Scientist: The target is an NrdH-like glutaredoxin from unclassified Caudoviricetes.

Target sequence: MGNTTLLSQPGCGSCVFVKRAFSEKNVPLEVVNIRVDAEAFGWMQERELKSTPVLIYEDGTFTQNTEEMYQYAEANKQ

Starting minibinder: GSSSDDDELARKAIKDMKKEAIKFVKKNGGAGEPDDKIDAKAKKIAKKFAPLIAEDTGSKNVDKKIDEIF

Predicted complex (target, then binder):
Amino acid sequence: MGNTTLLSQPGCGSCVFVKRAFSEKNVPLEVVNIRVDAEAFGWMQERELKSTPVLIYEDGTFTQNTEEMYQYAEANKQ
Amino acid sequence: GSSSDDDELARKAIKDMKKEAIKFVKKNGGAGEPDDKIDAKAKKIAKKFAPLIAEDTGSKNVDKKIDEIF
Repeated sequence: MGNTTLLSQPGCGSCVFVKRAFSEKNVPLEVVNIRVDAEAFGWMQERELKSTPVLIYEDGTFTQNTEEMYQYAEANKQ
Repeated sequence: GSSSDDDELARKAIKDMKKEAIKFVKKNGGAGEPDDKIDAKAKKIAKKFAPLIAEDTGSKNVDKKIDEIF
């Protein structure tokens, strides 16, 4: 059983949009706050990712493109 | 005062949200409209998120900050 994961943080306005989109479509999403989750913060640093949101797919690939995140939510809406 | 960090986070979130809301308006039929009308629609969308930004950042008066930034 897998879930998409959204790396988020306080002050991330676009993260609010993405959370809302998944919630409205009843698409499962695990939200992680990188300010309190050192493993998630380290995951981003290893990949030189500087900004949130980051959507991590079940297969471990990821995107920082919010349009792809919205398209994923729409495609998987329940 | 001591809540200035919270206010900075909220302002950053509002600026990020402004960009996202404008993109949303343009994709949903607003691309041919004057910029001030697009901004007004985007502002209306952003105000719906004001309580979530306040909860996320701890900042107060987020609705007013949206008015200032937009």

Colleague: The structures and binding changes all come from computer prediction, not laboratory measurement.

Scientist: What does L52I do in the binder's second helix?

Colleague: Predicted binding is essentially unchanged, so the starting sequence remains the working design. Isoleucine rests against the target's V16 just as leucine does. Binder residues A13 and D56 lose their hydrogen bonds to the backbone of target G11, at no evident net cost.

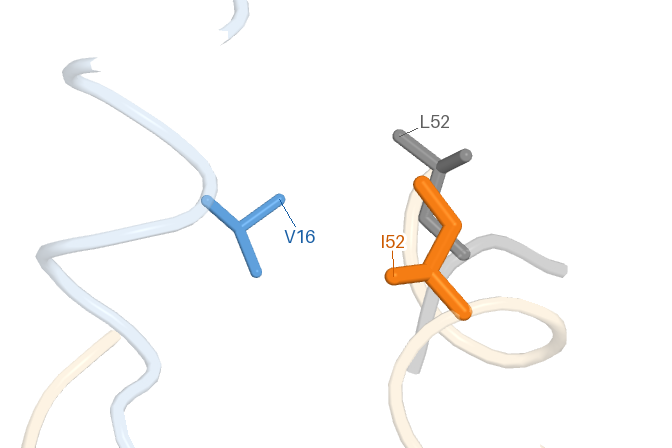
L52I beside target V16, with the old side chain gray, the new one orange and target residues blue. Only one of the repeated predictions is pictured each time, with dashes for its possible hydrogen bonds; only those that persist from model to model count as bonds in the text.

Scientist: And A21K, in the first helix?

Colleague: It is inferior by the score and is dropped. The small alanine sits against the target's F17, whereas with lysine no reliable complex is predicted. A long, charged side chain may fit poorly beside that ring.

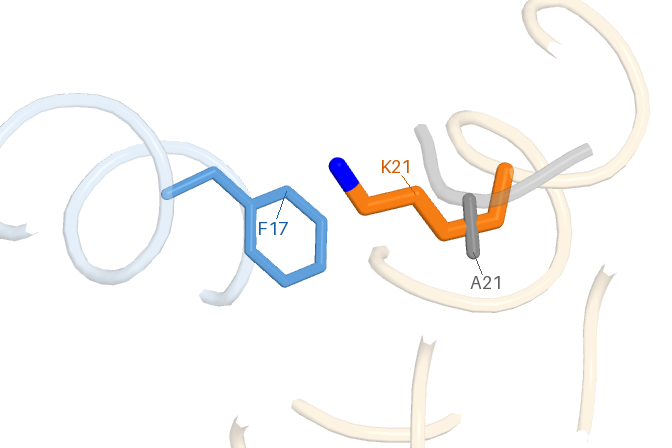
A21K with target F17.

Scientist: How does A13P fare in the same helix?

Colleague: Predicted binding is reduced, so alanine stays. It lies against target G11, and their backbones share a hydrogen bond. Proline leaves the binding arrangement uncertain, perhaps because it lacks a backbone amide hydrogen and tends to distort helices.

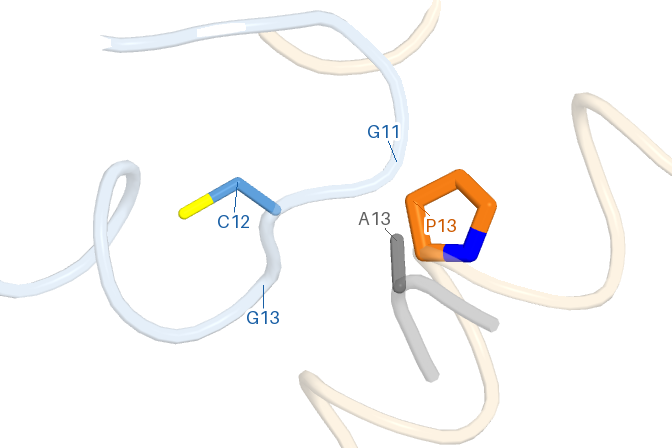
A13P with target G11, C12 and G13.

Scientist: What about K27Y, farther along that helix?

Colleague: Predicted binding hardly changes, and lysine is retained. Its salt bridge with target E67 gives way to tyrosine leaning on target Y70, and binder A13 loses its backbone hydrogen bond. The salt bridge appears replaceable.

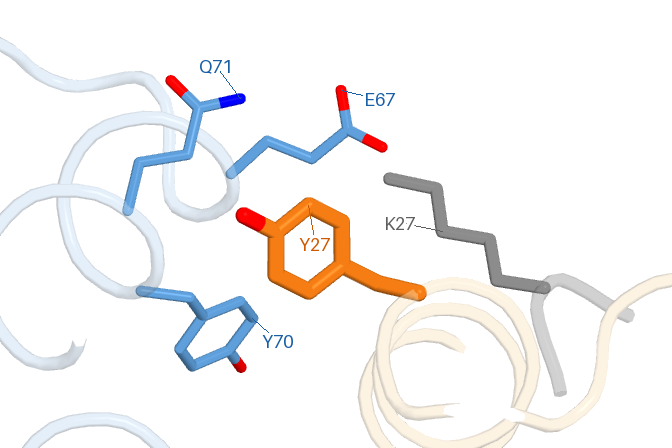
K27Y with target E67, Y70 and Q71.

Scientist: What happens with M17I, in the first helix?

Colleague: It is predicted to boost binding greatly, and it enters the working design. Methionine contacts the target's G13 and F17, while isoleucine contacts G13 and V16. A shorter, stiffer, branched side chain may fit this nonpolar patch more snugly. The gain comes even though binder E20 loses its hydrogen bond to target T66, and binder A21 no longer reaches F17.

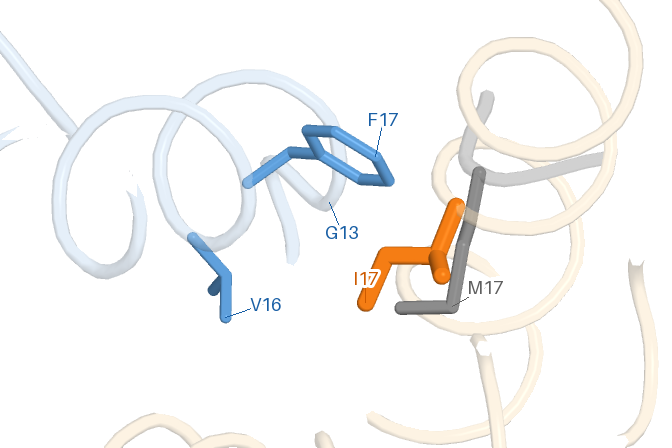
M17I with target G13, V16 and F17.

Scientist: With that in place, how does A13L do?

Colleague: Predicted binding is sharply reduced, and the substitution is discarded. Alanine's close approach to target G11 gives way to a complex that cannot be modelled reliably. Together with the proline result, this suggests a need for a small residue that allows the backbones to meet.

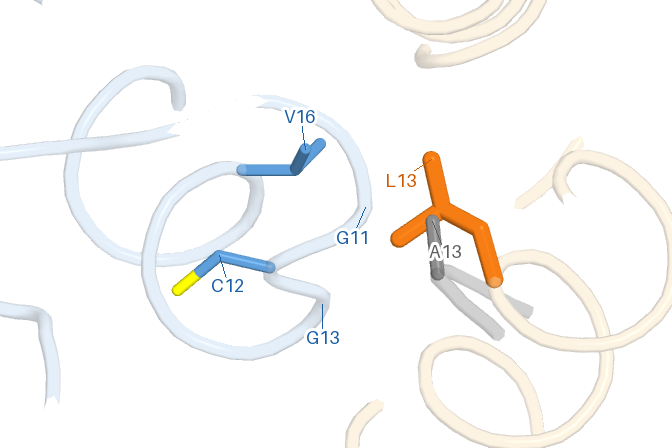
A13L with target G11, C12, G13 and V16.

Scientist: And K12L, next door?

Colleague: It is far inferior by the score, so lysine stays. In the working design, lysine donates a hydrogen bond to the backbone of target G11. Leucine's side chain cannot, and only grazes that residue. Binder I17 gains contact with target F17, which evidently does not compensate.

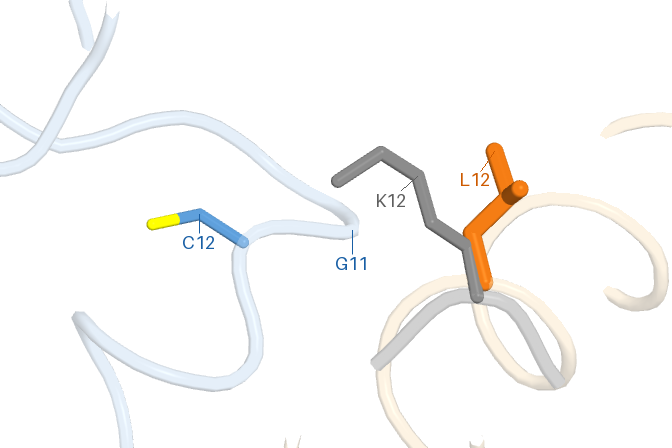
K12L with target G11 and C12.

Scientist: What does K12F do there?

Colleague: It is predicted to diminish binding greatly and is also dropped. Phenylalanine removes the group that bonds to target G11, and no dependable bound structure emerges. This position may suit a flexible, polar side chain better than a hydrophobic one.

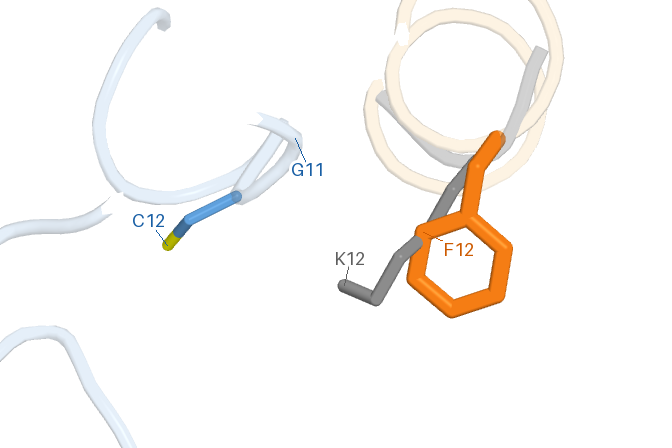
K12F with target G11 and C12.

Scientist: How about I45H, in the second helix?

Colleague: Predicted binding is reduced, and isoleucine is kept. Both residues contact the target's F17, and the variant even adds a salt bridge between binder D56 and target K19. The contacts alone don't explain the loss, though polar histidine may be a poorer partner for that hydrophobic ring.

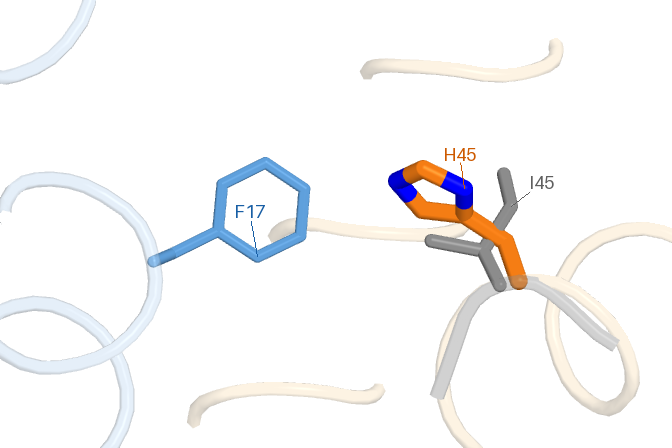
I45H with target F17.

Scientist: What comes of L9I, early in the first helix?

Colleague: It is far inferior by the score and is set aside. Leucine covers P10 and G11 in the target's loop, but isoleucine yields no trustworthy placement of the binder. The two are isomers, so side-chain shape or leucine's stronger preference for helices may matter.

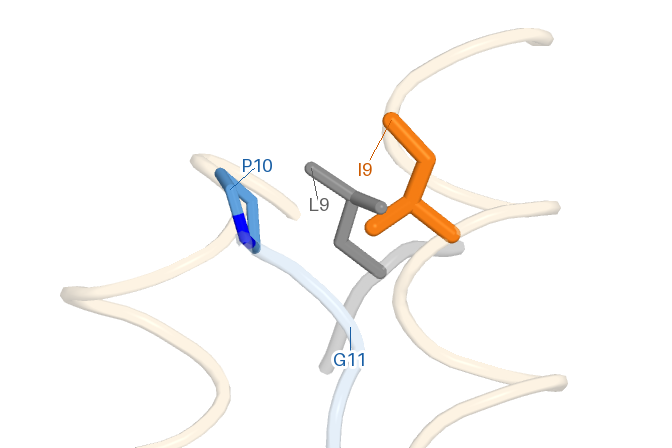
L9I with target P10 and G11.

Scientist: And L9Q?

Colleague: Predicted binding is again greatly reduced, so leucine remains. With glutamine replacing its nonpolar contact on target P10 and G11, the bound arrangement is uncertain. Glutamine is comfortable in helices, so the two trials together suggest a need for both leucine's shape and its hydrophobicity.

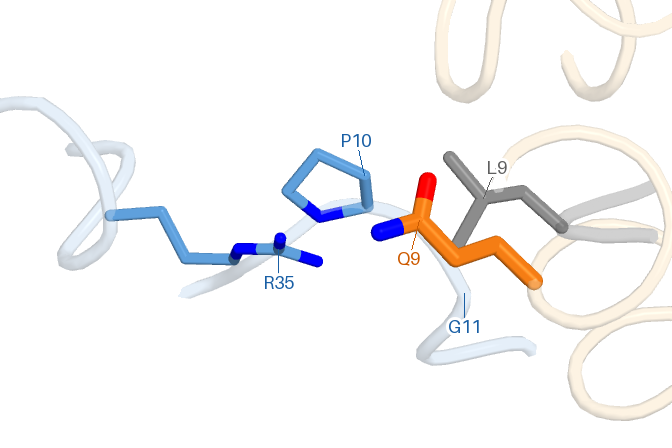
L9Q with target P10, G11 and R35.

Scientist: What does F49Y do in the second helix?

Colleague: The substitution is predicted to diminish binding markedly and is not kept. Either ring contacts the target's V16, F17 and R20, and the salt bridge from binder D56 to target K19 appears here too. Those contacts don't account for the drop. The added hydroxyl might be crowded or costly to bury.

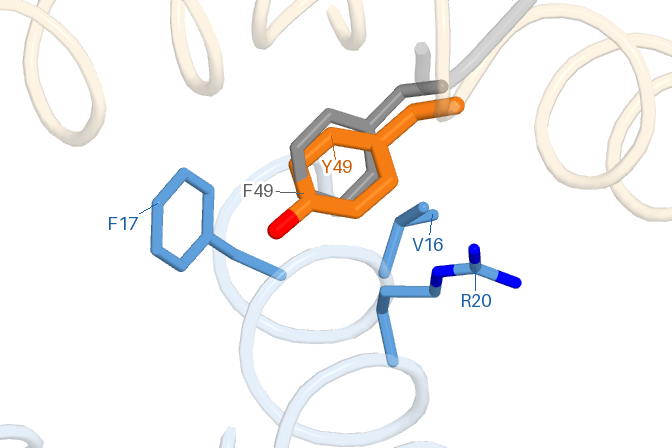
F49Y with target V16, F17 and R20.

Scientist: How does D16K fare, back in the first helix?

Colleague: It is much inferior by the score, so aspartate stays. Aspartate nestles against target G13 and hydrogen-bonds to its backbone, while lysine gives no reliable complex. A short side chain that accepts hydrogen bonds plausibly suits this spot at the start of a target helix better than a long, positive one.

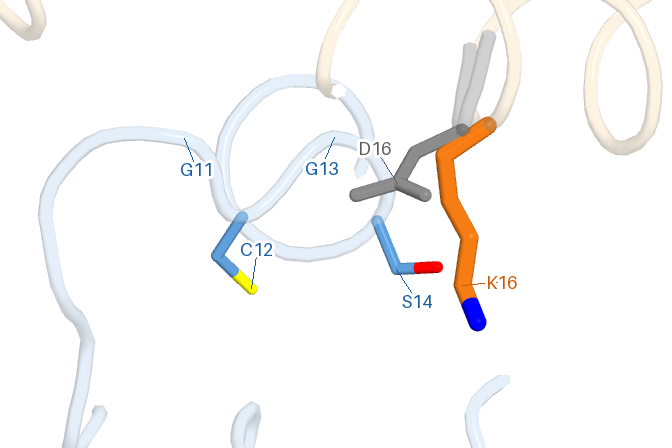
D16K with target G11, C12, G13 and S14.

Scientist: What about L52D, in the second helix?

Colleague: Predicted binding is greatly improved, and L52D joins M17I in the working design. By this stage, leucine touches both V16 and R20 of the target. Aspartate keeps the V16 contact and forms a salt bridge with R20. Binder E20 also contacts target T66 and regains its hydrogen bond there. Since isoleucine made little difference in the starting design, pairing with the arginine's charge is a likely source of the gain.

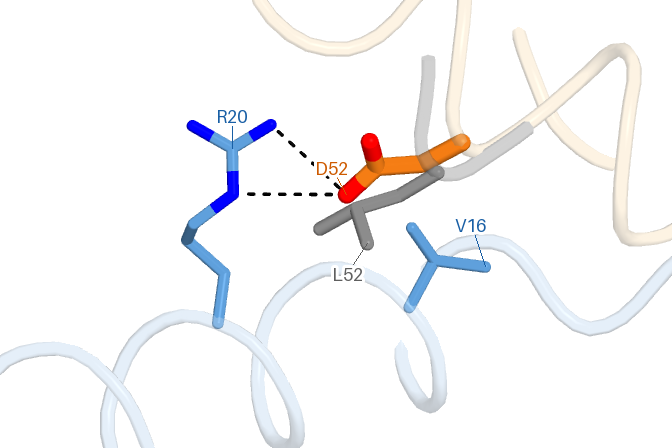
L52D with target V16 and R20.

Scientist: And D56A, one turn along?

Colleague: Predicted binding is steeply reduced, and alanine is not adopted. Aspartate contacts target P10 and V16 and hydrogen-bonds to the backbone of G11, whereas alanine merely brushes P10. Binder E20 also loses its hold on target T66 and moves away from the like-charged E67. Position 56 seems to need enough reach and polarity to engage the loop.

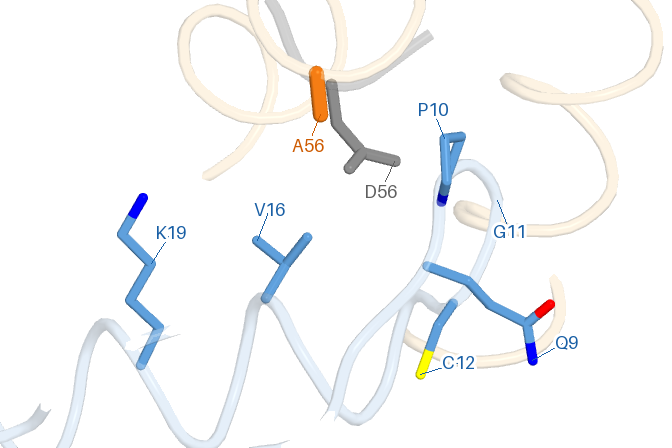
D56A with target Q9, P10, G11, C12, V16 and K19.

Scientist: How does K12F do now that the working design carries L52D?

Colleague: It is far inferior by the score here too, and lysine is retained. This time both lysine and phenylalanine only skim target G11, and the variant gains hydrogen bonds from binder D16 to target S14. The contacts leave the loss unexplained, so lysine's value probably goes beyond its earlier hydrogen bond.

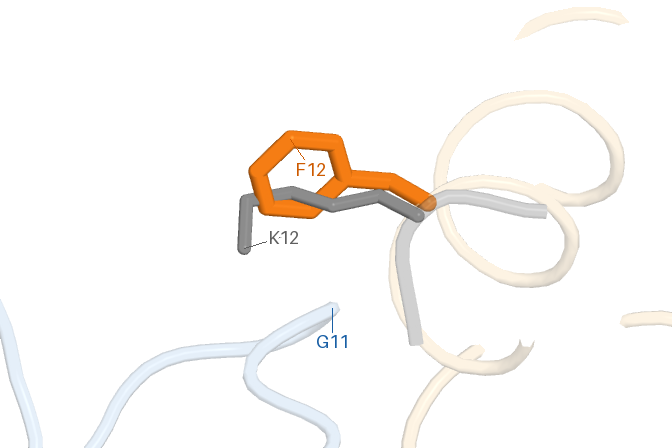
K12F with target G11.

Scientist: What does K27R do in the first helix?

Colleague: Predicted binding is about the same, so the working design keeps lysine. Arginine preserves the salt bridge with target E67 and adds contact with target Y70. As with tyrosine, touching that ring brings no clear benefit, which suggests a tolerant position.

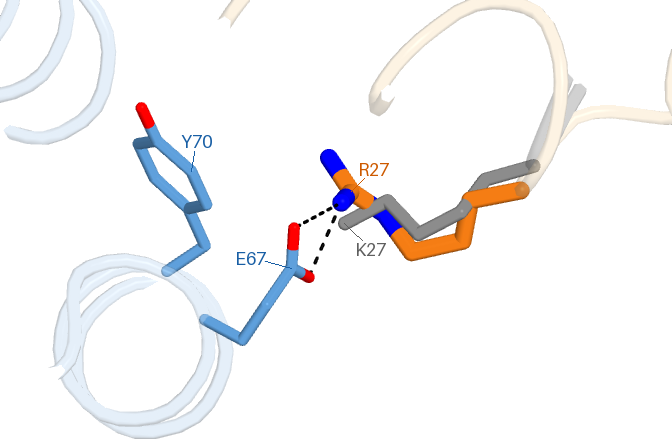
K27R with target E67 and Y70.

Scientist: And D56N, in the second helix?

Colleague: Predicted binding is improved, and the substitution is carried forward. Asparagine keeps aspartate's contacts with target P10 and V16 and its hydrogen bond to the G11 backbone, then adds another to the backbone of Q9. Its amide can both donate and accept hydrogen bonds, which may suit this loop better than a carboxylate. Binder E20 loses its contact and hydrogen bond with target T66, so these seem dispensable.

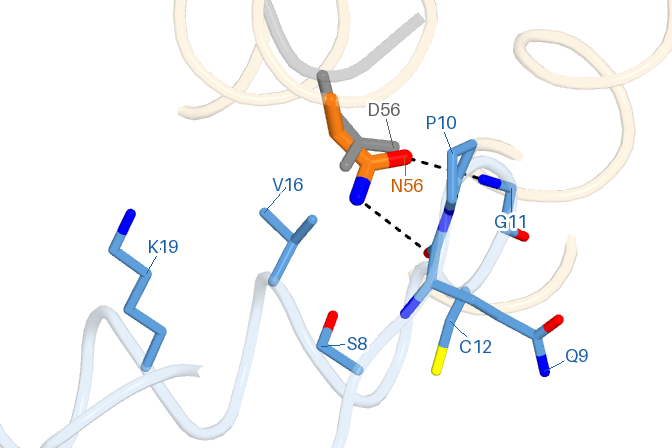
D56N with target S8, Q9, P10, G11, C12, V16 and K19.

Scientist: Which design is best overall?

Colleague: The one combining M17I, L52D and D56N. Its predicted binding is greatly improved over the start, and its interface is modelled with confidence.

Final sequence: GSSSDDDELARKAIKDIKKEAIKFVKKNGGAGEPDDKIDAKAKKIAKKFAPDIAENTGSKNVDKKIDEIF

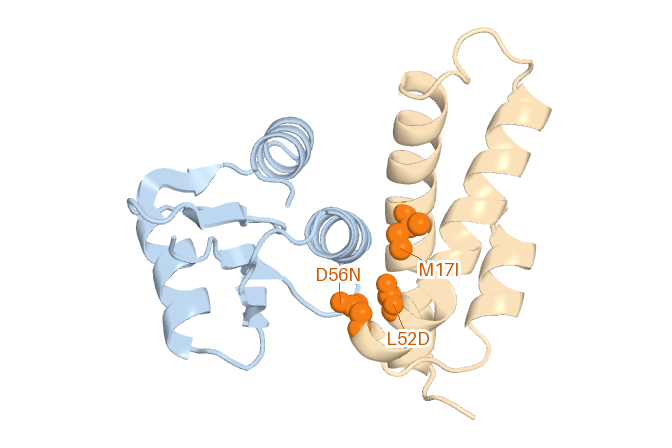
The final complex, with the target pale blue, the binder pale orange and the side chains that differ from the start shown as orange spheres.

Scientist: So what does this target want from a binder?

Colleague: The predictions favor a close fit to the target's Q9 to G13 stretch. On the binder, that means leucine at 9, a small alanine at 13, aspartate at 16 and asparagine at 56, the last three bonding to the target's backbone. Lysine at 12 is preferred over hydrophobic replacements.

Around the target's V16 and F17, they favor nonpolar binder side chains: isoleucine at 17 and 45, and phenylalanine at 49. Beside that patch, aspartate at 52 pairs with target R20. Binder E20 hydrogen-bonds to target Y70 but is never varied, and position 27 tolerates lysine, arginine or tyrosine.

The predictions argue against proline or bulk at binder position 13, lysine at 16 or 21, more polar side chains at 9, 45 or 49, and shortening 56 to alanine. Even conservative substitutions such as L9I and F49Y are predicted to cost a great deal of binding.